# Nanobody design against ClpS

The target was a protein containing the core domain of the adaptor ClpS, from the Bacteroidota/Chlorobiota group.

Target sequence: MSTEEKLQPGQDAVVLKEQSLVLFNDHENSFDFVIDVLCAVCNHNEEQAEQCAWITHYKGKCQIMSGSYEQLREKADLILDVGLTVEIQ

Starting nanobody, numbered sequentially along the chain: QVQLVESGGGLVQPGGSLRLSCAASGFTVRIYDVGWFRQDPGKEREFVAALLPRRGGTAYADSVKGRFTISRDNAKNTLYLQMNNPKPEDTAVYYCARFPSNGKELLPESVKYWGQGTQVTVSS

Co-folded model of the target and the binder:
Amino acid sequence: MSTEEKLQPGQDAVVLKEQSLVLFNDHENSFDFVIDVLCAVCNHNEEQAEQCAWITHYKGKCQIMSGSYEQLREKADLILDVGLTVEIQ
Amino acid sequence: QVQLVESGGGLVQPGGSLRLSCAASGFTVRIYDVGWFRQDPGKEREFVAALLPRRGGTAYADSVKGRFTISRDNAKNTLYLQMNNPKPEDTAVYYCARFPSNGKELLPESVKYWGQGTQVTVSS
Repeated sequence: MSTEEKLQPGQDAVVLKEQSLVLFNDHENSFDFVIDVLCAVCNHNEEQAEQCAWITHYKGKCQIMSGSYEQLREKADLILDVGLTVEIQ
Repeated sequence: QVQLVESGGGLVQPGGSLRLSCAASGFTVRIYDVGWFRQDPGKEREFVAALLPRRGGTAYADSVKGRFTISRDNAKNTLYLQMNNPKPEDTAVYYCARFPSNGKELLPESVKYWGQGTQVTVSS
């Protein structure tokens, strides 16, 4: 039996656009704080968060998670509230 | 909703020790500026100690520096104040507080969220 590959009548498929949450470099926040925020809000382990913090520092920005707009908006609001700069792209 | 609940207060002898706890809900202590204030009857609340994750580190009032230590347990979402070598002038109601993220001032009028306080009495 094959996997169902098409929509059933009377049910609309919503193709959710996968978007990116991008952290931008700043000069006001310590590496340790950025790591704490990524771990607490984005569920990074400490190694992932440290890598993202370094990429943000050297490249100016780093994608820190992906997901639907509504998921990312909730996370973005938290990150903005604590003083980091992020955008949904 | 944000809540802060202090516990651990009580009677302590001078030179002893006491640890206060502040259980937080509705936010994570890992990434917000949090701290302790204290108040004598009829006086304004005064700053005791703060954890400042955004800028890194801690701040202490001169009167408690070297004797009190602020810390946190991220897994329990709890803030602590370890009071070593307490003195009679440390007798007060101790309040847990969350500061706004945009503030640089550690003043009681800047605090948006307070706990209900826990009494510490240092016997003479």

None of these binders was made or assayed; all structures and binding effects are predictions.

1. The mutant T28F + R30H + R54N underperformed the starting design in silico. Binder R30, in CDR1, had formed salt bridges with target D36 and E46, while binder R54, in CDR2, had paired with target E28 and hydrogen-bonded to target N29. Histidine and asparagine are shorter and largely or wholly neutral, so they probably suited this acidic surface less well. Binder T28 had only grazed target A40. The mutant could not be placed reliably, and the starting design remained the incumbent, the best design so far.

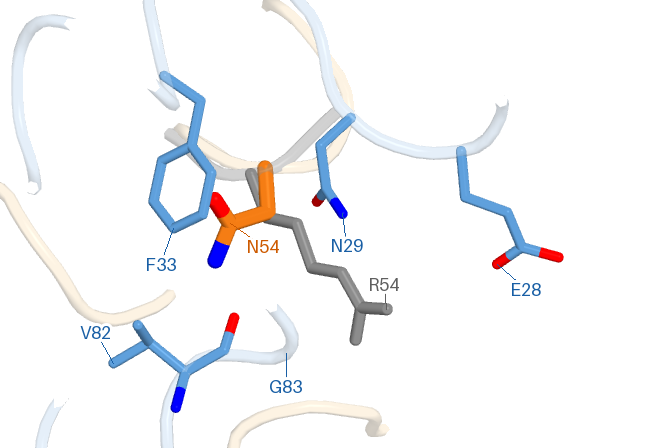
R54N is overlaid on the earlier pose, with the old side chain gray, the new one orange and target E28, N29 and F33 blue. Here and below, any dashes link polar atoms that lie close in one sampled model; a bond that most other predictions lack is treated as absent in the text.

2. With T28W + S101P + K112A, predicted affinity rose sharply. Where threonine had hardly reached the target, binder W28 lay against target A40, V41 and L78 and hydrogen-bonded to the A40 backbone. In CDR3, proline gave up serine's hydrogen bond to the target D81 backbone and its contact with target V82, resting against D81 instead. Binder position 112 made no lasting contact before or after. Covering a hydrophobic patch with the broad indole ring was the likeliest benefit, though no mutation was tested alone. All three were carried forward.

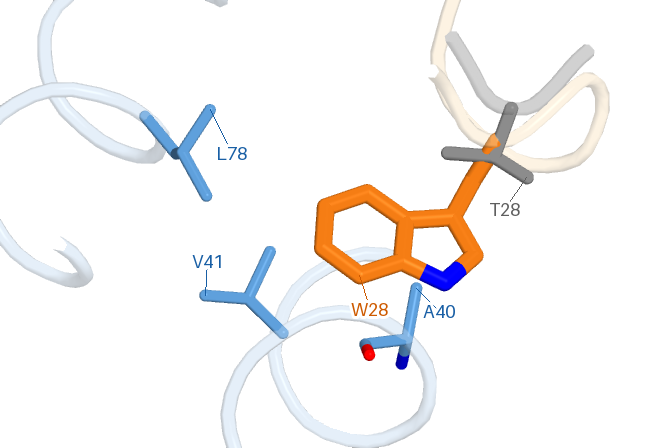
T28W is shown beside target A40, V41 and L78.

3. P53V + G103R outperformed the incumbent in silico and replaced it. Valine, like proline, sat against target F33, and neither residue at binder position 103 held a target contact. Nearby, binder R54 gained backbone hydrogen bonds with target S30, perhaps because removing proline let CDR2 adjust. In CDR1, binder R30 traded target C39 for A40, binder W28 lost its hydrogen bond, and binder I31 left target F33. The effects of the two mutations could not be separated.

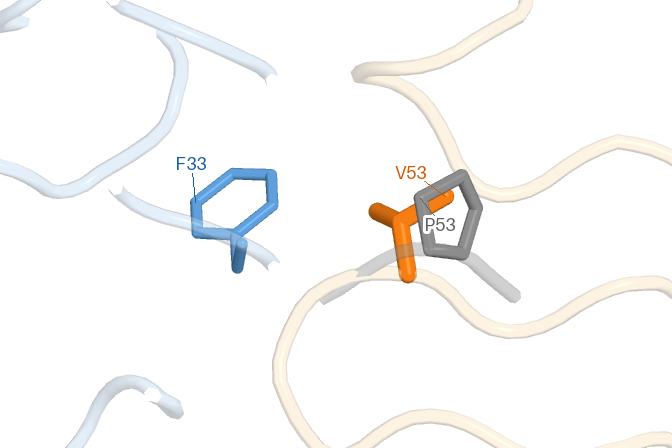
P53V is shown with target F33.

4. Predicted affinity fell steeply with R30L + V53L + R55Q, and no dependable pose emerged. Leucine could not reproduce the salt bridges from binder R30 to target D36 and E46, a plausible cause. The other mutations enlarged the side chain facing target F33 and removed a positive charge near target E28, so they may also have contributed.

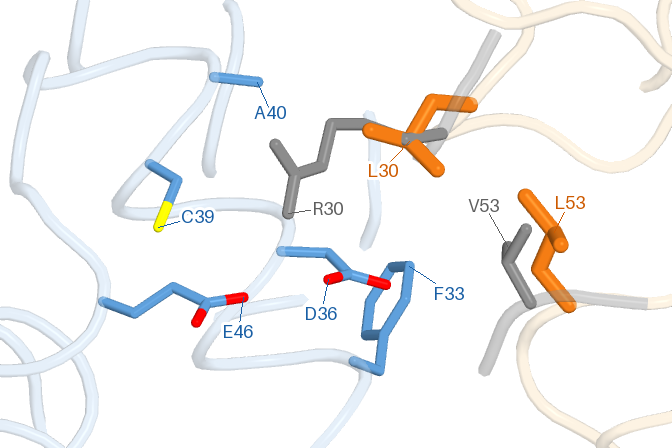
R30L and V53L appear with target F33, D36, C39, A40 and E46.

5. For N102Q + E105S + S110D, predicted affinity rose. Binder N102 had held no stable contact, whereas glutamine hydrogen-bonded to the target D81 backbone and lay against target G83. Its extra methylene probably brought the amide within reach. Binder positions 105 and 110 did not engage the target in either form, although indirect effects were possible. This mutant became the incumbent.

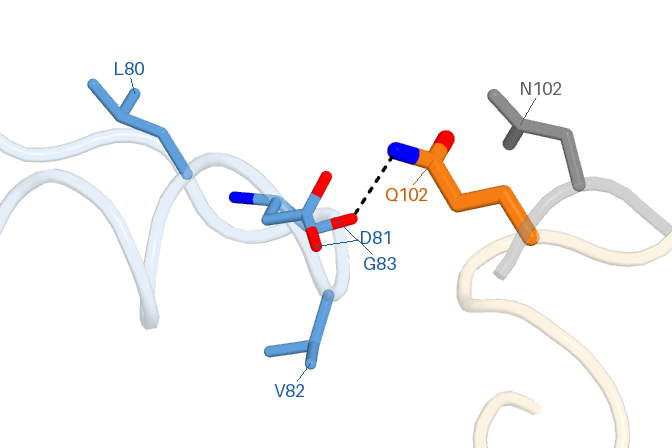
N102Q is shown alongside target L80, D81, V82 and G83.

6. The mutant R30P + R54S + P101S underperformed by a wide margin in silico. It removed the arginine that paired with target D36 and E46, the arginine that lay on target F33 and bonded to target N29 and S30, and the proline against target D81. Proline at binder position 30 may also have distorted CDR1, but without a trustworthy pose the cause stayed uncertain.

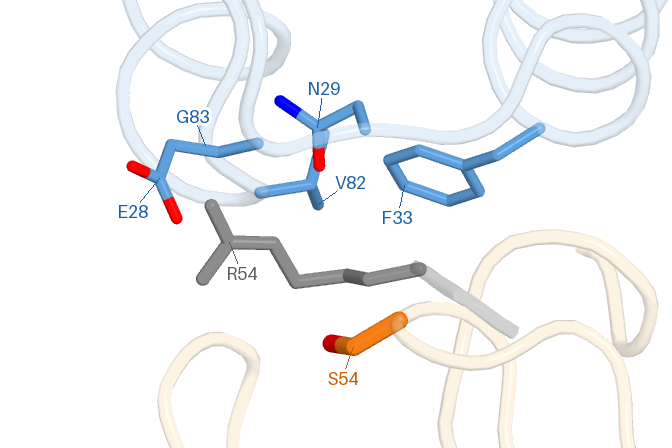
R54S is overlaid on the earlier pose near target E28, N29 and F33.

7. I31V + Y32L + R55L brought a large fall in predicted affinity. In the incumbent, binder I31 touched target D36 and V37, binder Y32 covered target V82, and binder R55 hydrogen-bonded to the target E28 backbone. The mutant had no reliable placement. Valine and leucine kept the two CDR1 positions hydrophobic, so size and shape may have mattered there, although losing the arginine's hydrogen bond was another possible explanation.

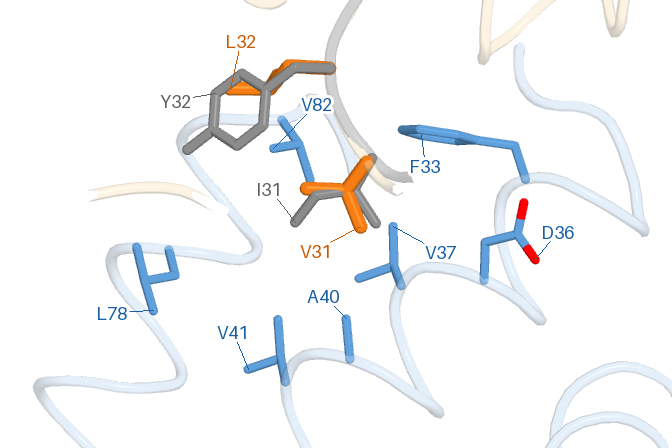
I31V and Y32L appear with target residues including D36, V37 and V82.

8. Y32M + P101I greatly underperformed the incumbent in silico. Methionine failed to keep tyrosine's contact with target V82. Isoleucine still met target D81, but the neighbouring binder Q102 lost its hydrogen bond to that residue's backbone. A reasonable inference is that the aromatic ring packed better than a flexible chain, and that proline helped position the glutamine.

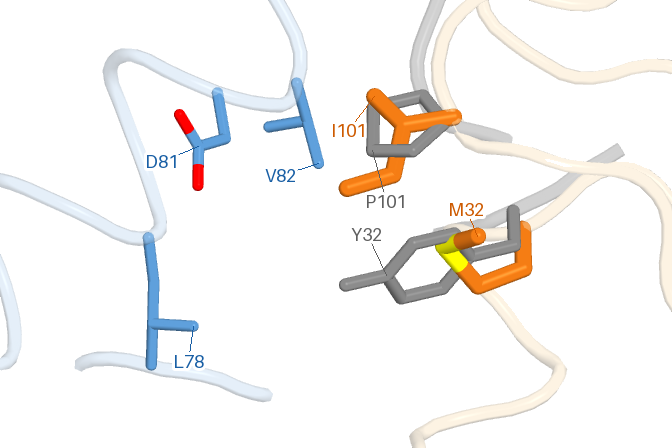
Y32M and P101I are shown with target L78, D81 and V82.

9. Under W28S + V29I, predicted affinity fell. Serine only brushed target A40, giving up tryptophan's packing across target A40, V41 and L78. Binder position 29 had no persistent contact with either side chain. This pointed to the value of the large ring, though an effect of V29I on loop shape was not excluded.

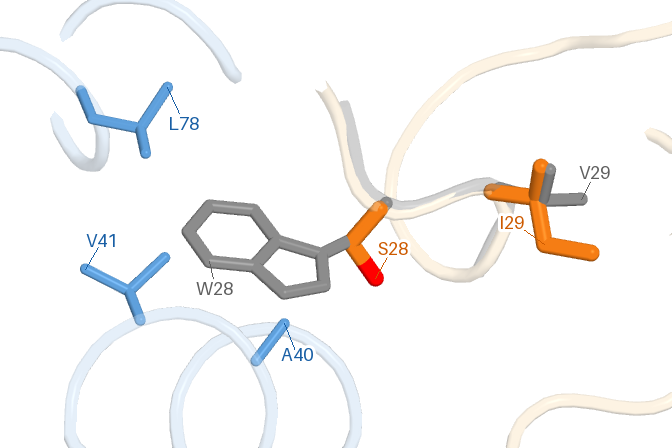
W28S and V29I appear with target A40, V41 and L78.

10. Predicted affinity fell markedly for I31Q + R54K, which could not be positioned with confidence. Glutamine put a polar amide where isoleucine had fitted against target D36 and V37. Lysine kept the charge of binder R54 but lacked its flat guanidinium group, which can lie on a ring such as target F33 while donating hydrogen bonds. Either mutation could have been responsible.

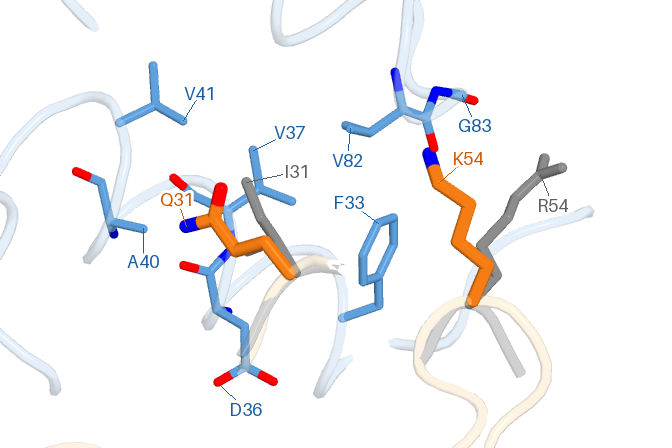
I31Q and R54K are overlaid on the earlier pose near target F33, D36 and V37.

11. The pair W28M + P101F underperformed severely in silico and gave no credible pose. Methionine, though hydrophobic, offered less surface than tryptophan for target A40, V41 and L78. Phenylalanine replaced a compact, backbone-restraining residue beside target D81 with a bulky one. Nonpolar character alone was apparently insufficient at one or both positions.

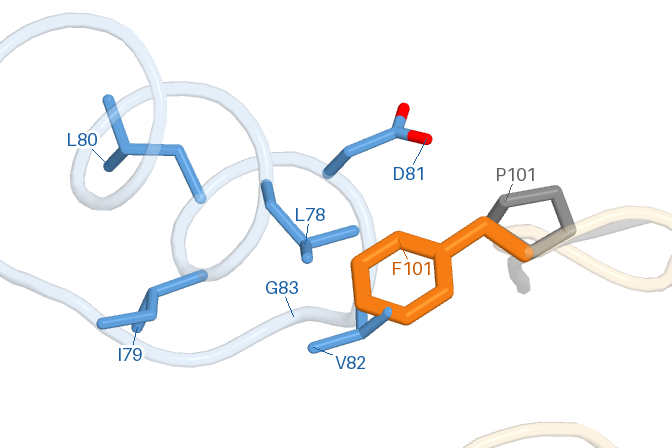
P101F is overlaid on the earlier pose beside target L78 through G83.

12. With W28R + R30K + Y32L, predicted affinity fell far below the incumbent's. Arginine brought a charge to the position facing target V41 and L78, and leucine removed the ring over target V82. Lysine remained positive but may not have spanned target D36 and E46 as arginine had. The pose was too uncertain to distinguish these explanations.

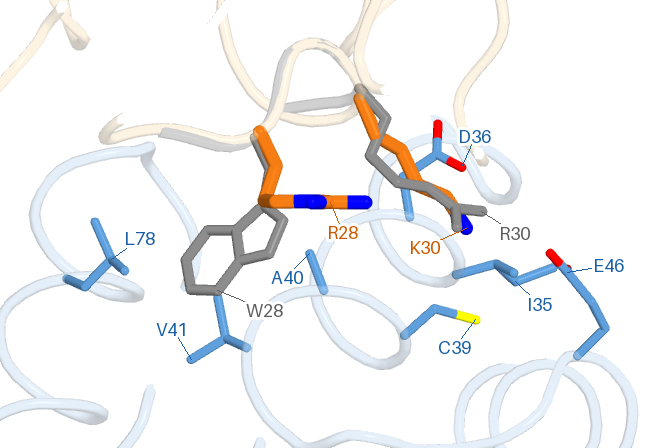
W28R and R30K are overlaid on the earlier pose with target D36, A40, V41, E46 and L78.

13. V53I + R54W underperformed heavily in silico, leaving the binding geometry unresolved. Both original residues had leaned on target F33, so added bulk may have crowded that site. Tryptophan also lacked arginine's charge and flexibility, and may have disturbed the hydrogen bonds to target N29 and S30.

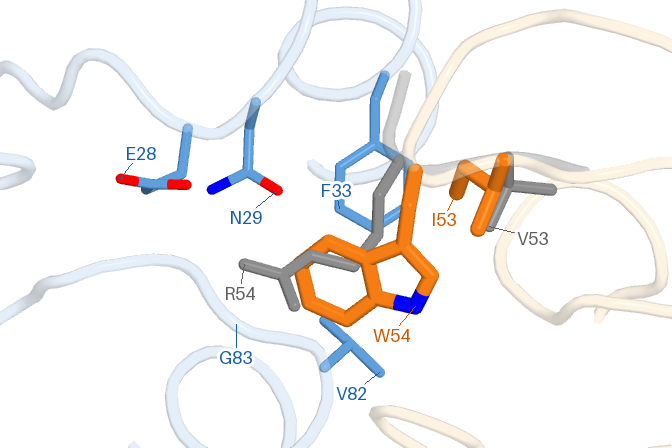
V53I and R54W are overlaid on the earlier pose near target E28, N29 and F33.

14. R30N + Y32N produced a steep fall in predicted affinity and no reliable pose. Short, neutral asparagine could supply neither the salt bridges to target D36 and E46 nor an aromatic face for target V82, so CDR1 probably lost two holds at once.

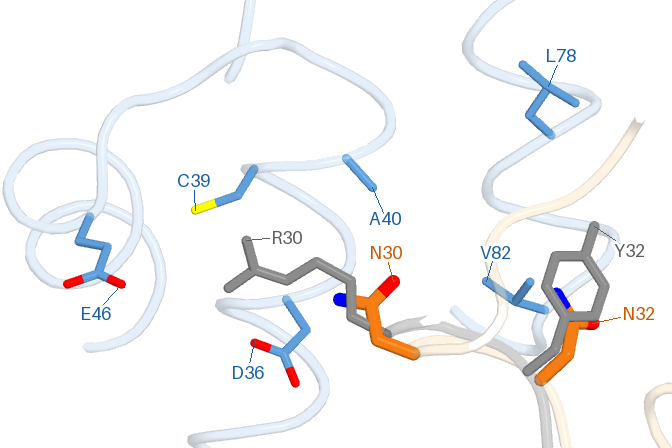
R30N and Y32N are shown with target residues including D36, E46 and V82.

15. The mutant W28T + V53P + Q102N, which restored three starting residues, strongly underperformed in silico. Threonine scarcely reached target A40, and asparagine lost the contacts with target D81 and G83. Proline still met target F33, but binder R54 lost its backbone hydrogen bonds with target S30, and binder R30 left target A40, mirroring mutant 3. Binder I31 regained target F33 and V82, and binder Y32 regained a hydrogen bond to target D81, evidently without offsetting the losses.

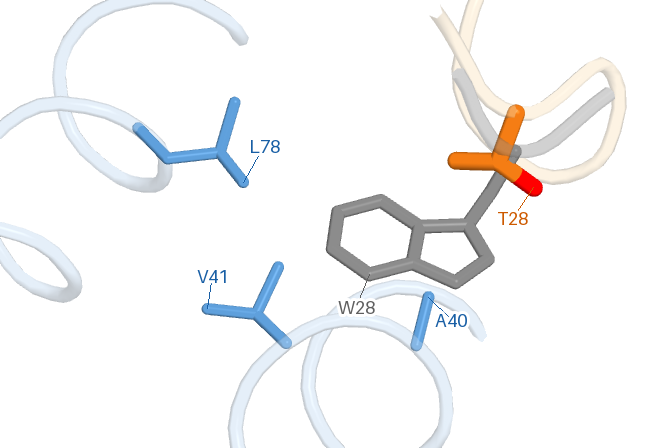
W28T is shown beside target A40, V41 and L78.

16. For V53L + R54G, predicted affinity fell, and the nanobody adopted a different pose. Leucine spread across target F33, D36, V37 and A40, while glycine only skimmed target D36, C39 and A40. The hydrogen bonds from binder position 54 to target N29 and S30 were gone, and the leucine's broader packing apparently did not compensate.

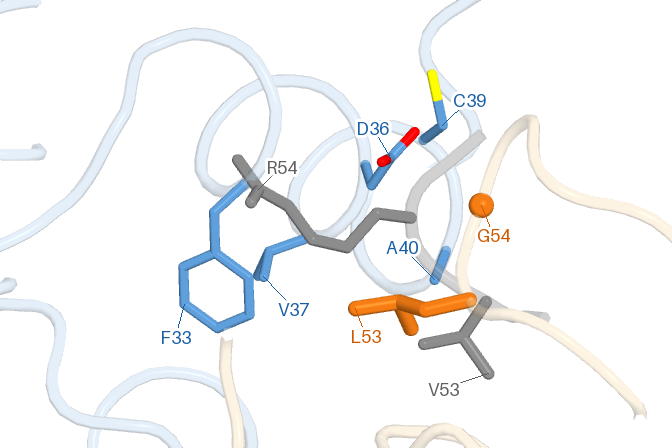
V53L and R54G appear with target F33, D36, V37, C39 and A40, with the old binder overlaid on the new pose.

The best design overall was mutant 5, which carried T28W + P53V + S101P + N102Q + G103R + E105S + S110D + K112A. It far outperformed the starting design in silico, and its interface was predicted with moderate confidence.

Final sequence: QVQLVESGGGLVQPGGSLRLSCAASGFWVRIYDVGWFRQDPGKEREFVAALLVRRGGTAYADSVKGRFTISRDNAKNTLYLQMNNPKPEDTAVYYCARFPPQRKSLLPEDVAYWGQGTQVTVSS

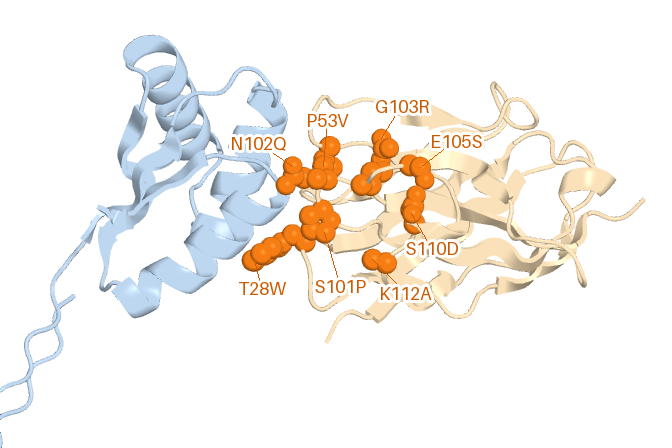
The final complex is shown with the target pale blue, the binder pale orange and the side chains that differ from the start as orange spheres.

Because mutations always came in groups, the preference at each position remained an inference. In CDR1, the predictions favored a large aromatic, binder W28, over target A40, V41 and L78, and a long cation, binder R30, between target D36 and E46. Binder R72 in the framework also paired with target D36. Alongside these, they favored a branched hydrophobe, binder I31, on target V37 and a ring, binder Y32, on target V82.

In CDR2, the predictions favored compact binder V53 against target F33, followed by binder R54 and R55 hydrogen-bonding to the target loop from E28 to S30. In CDR3, they favored rigid binder P101 beside target D81 and an amide long enough to reach that residue's backbone, binder Q102. They disfavored combinations that shrank or charged the tryptophan position, removed the tyrosine ring, put a bulky residue in place of binder P101, or replaced binder R30 or R54, even with lysine.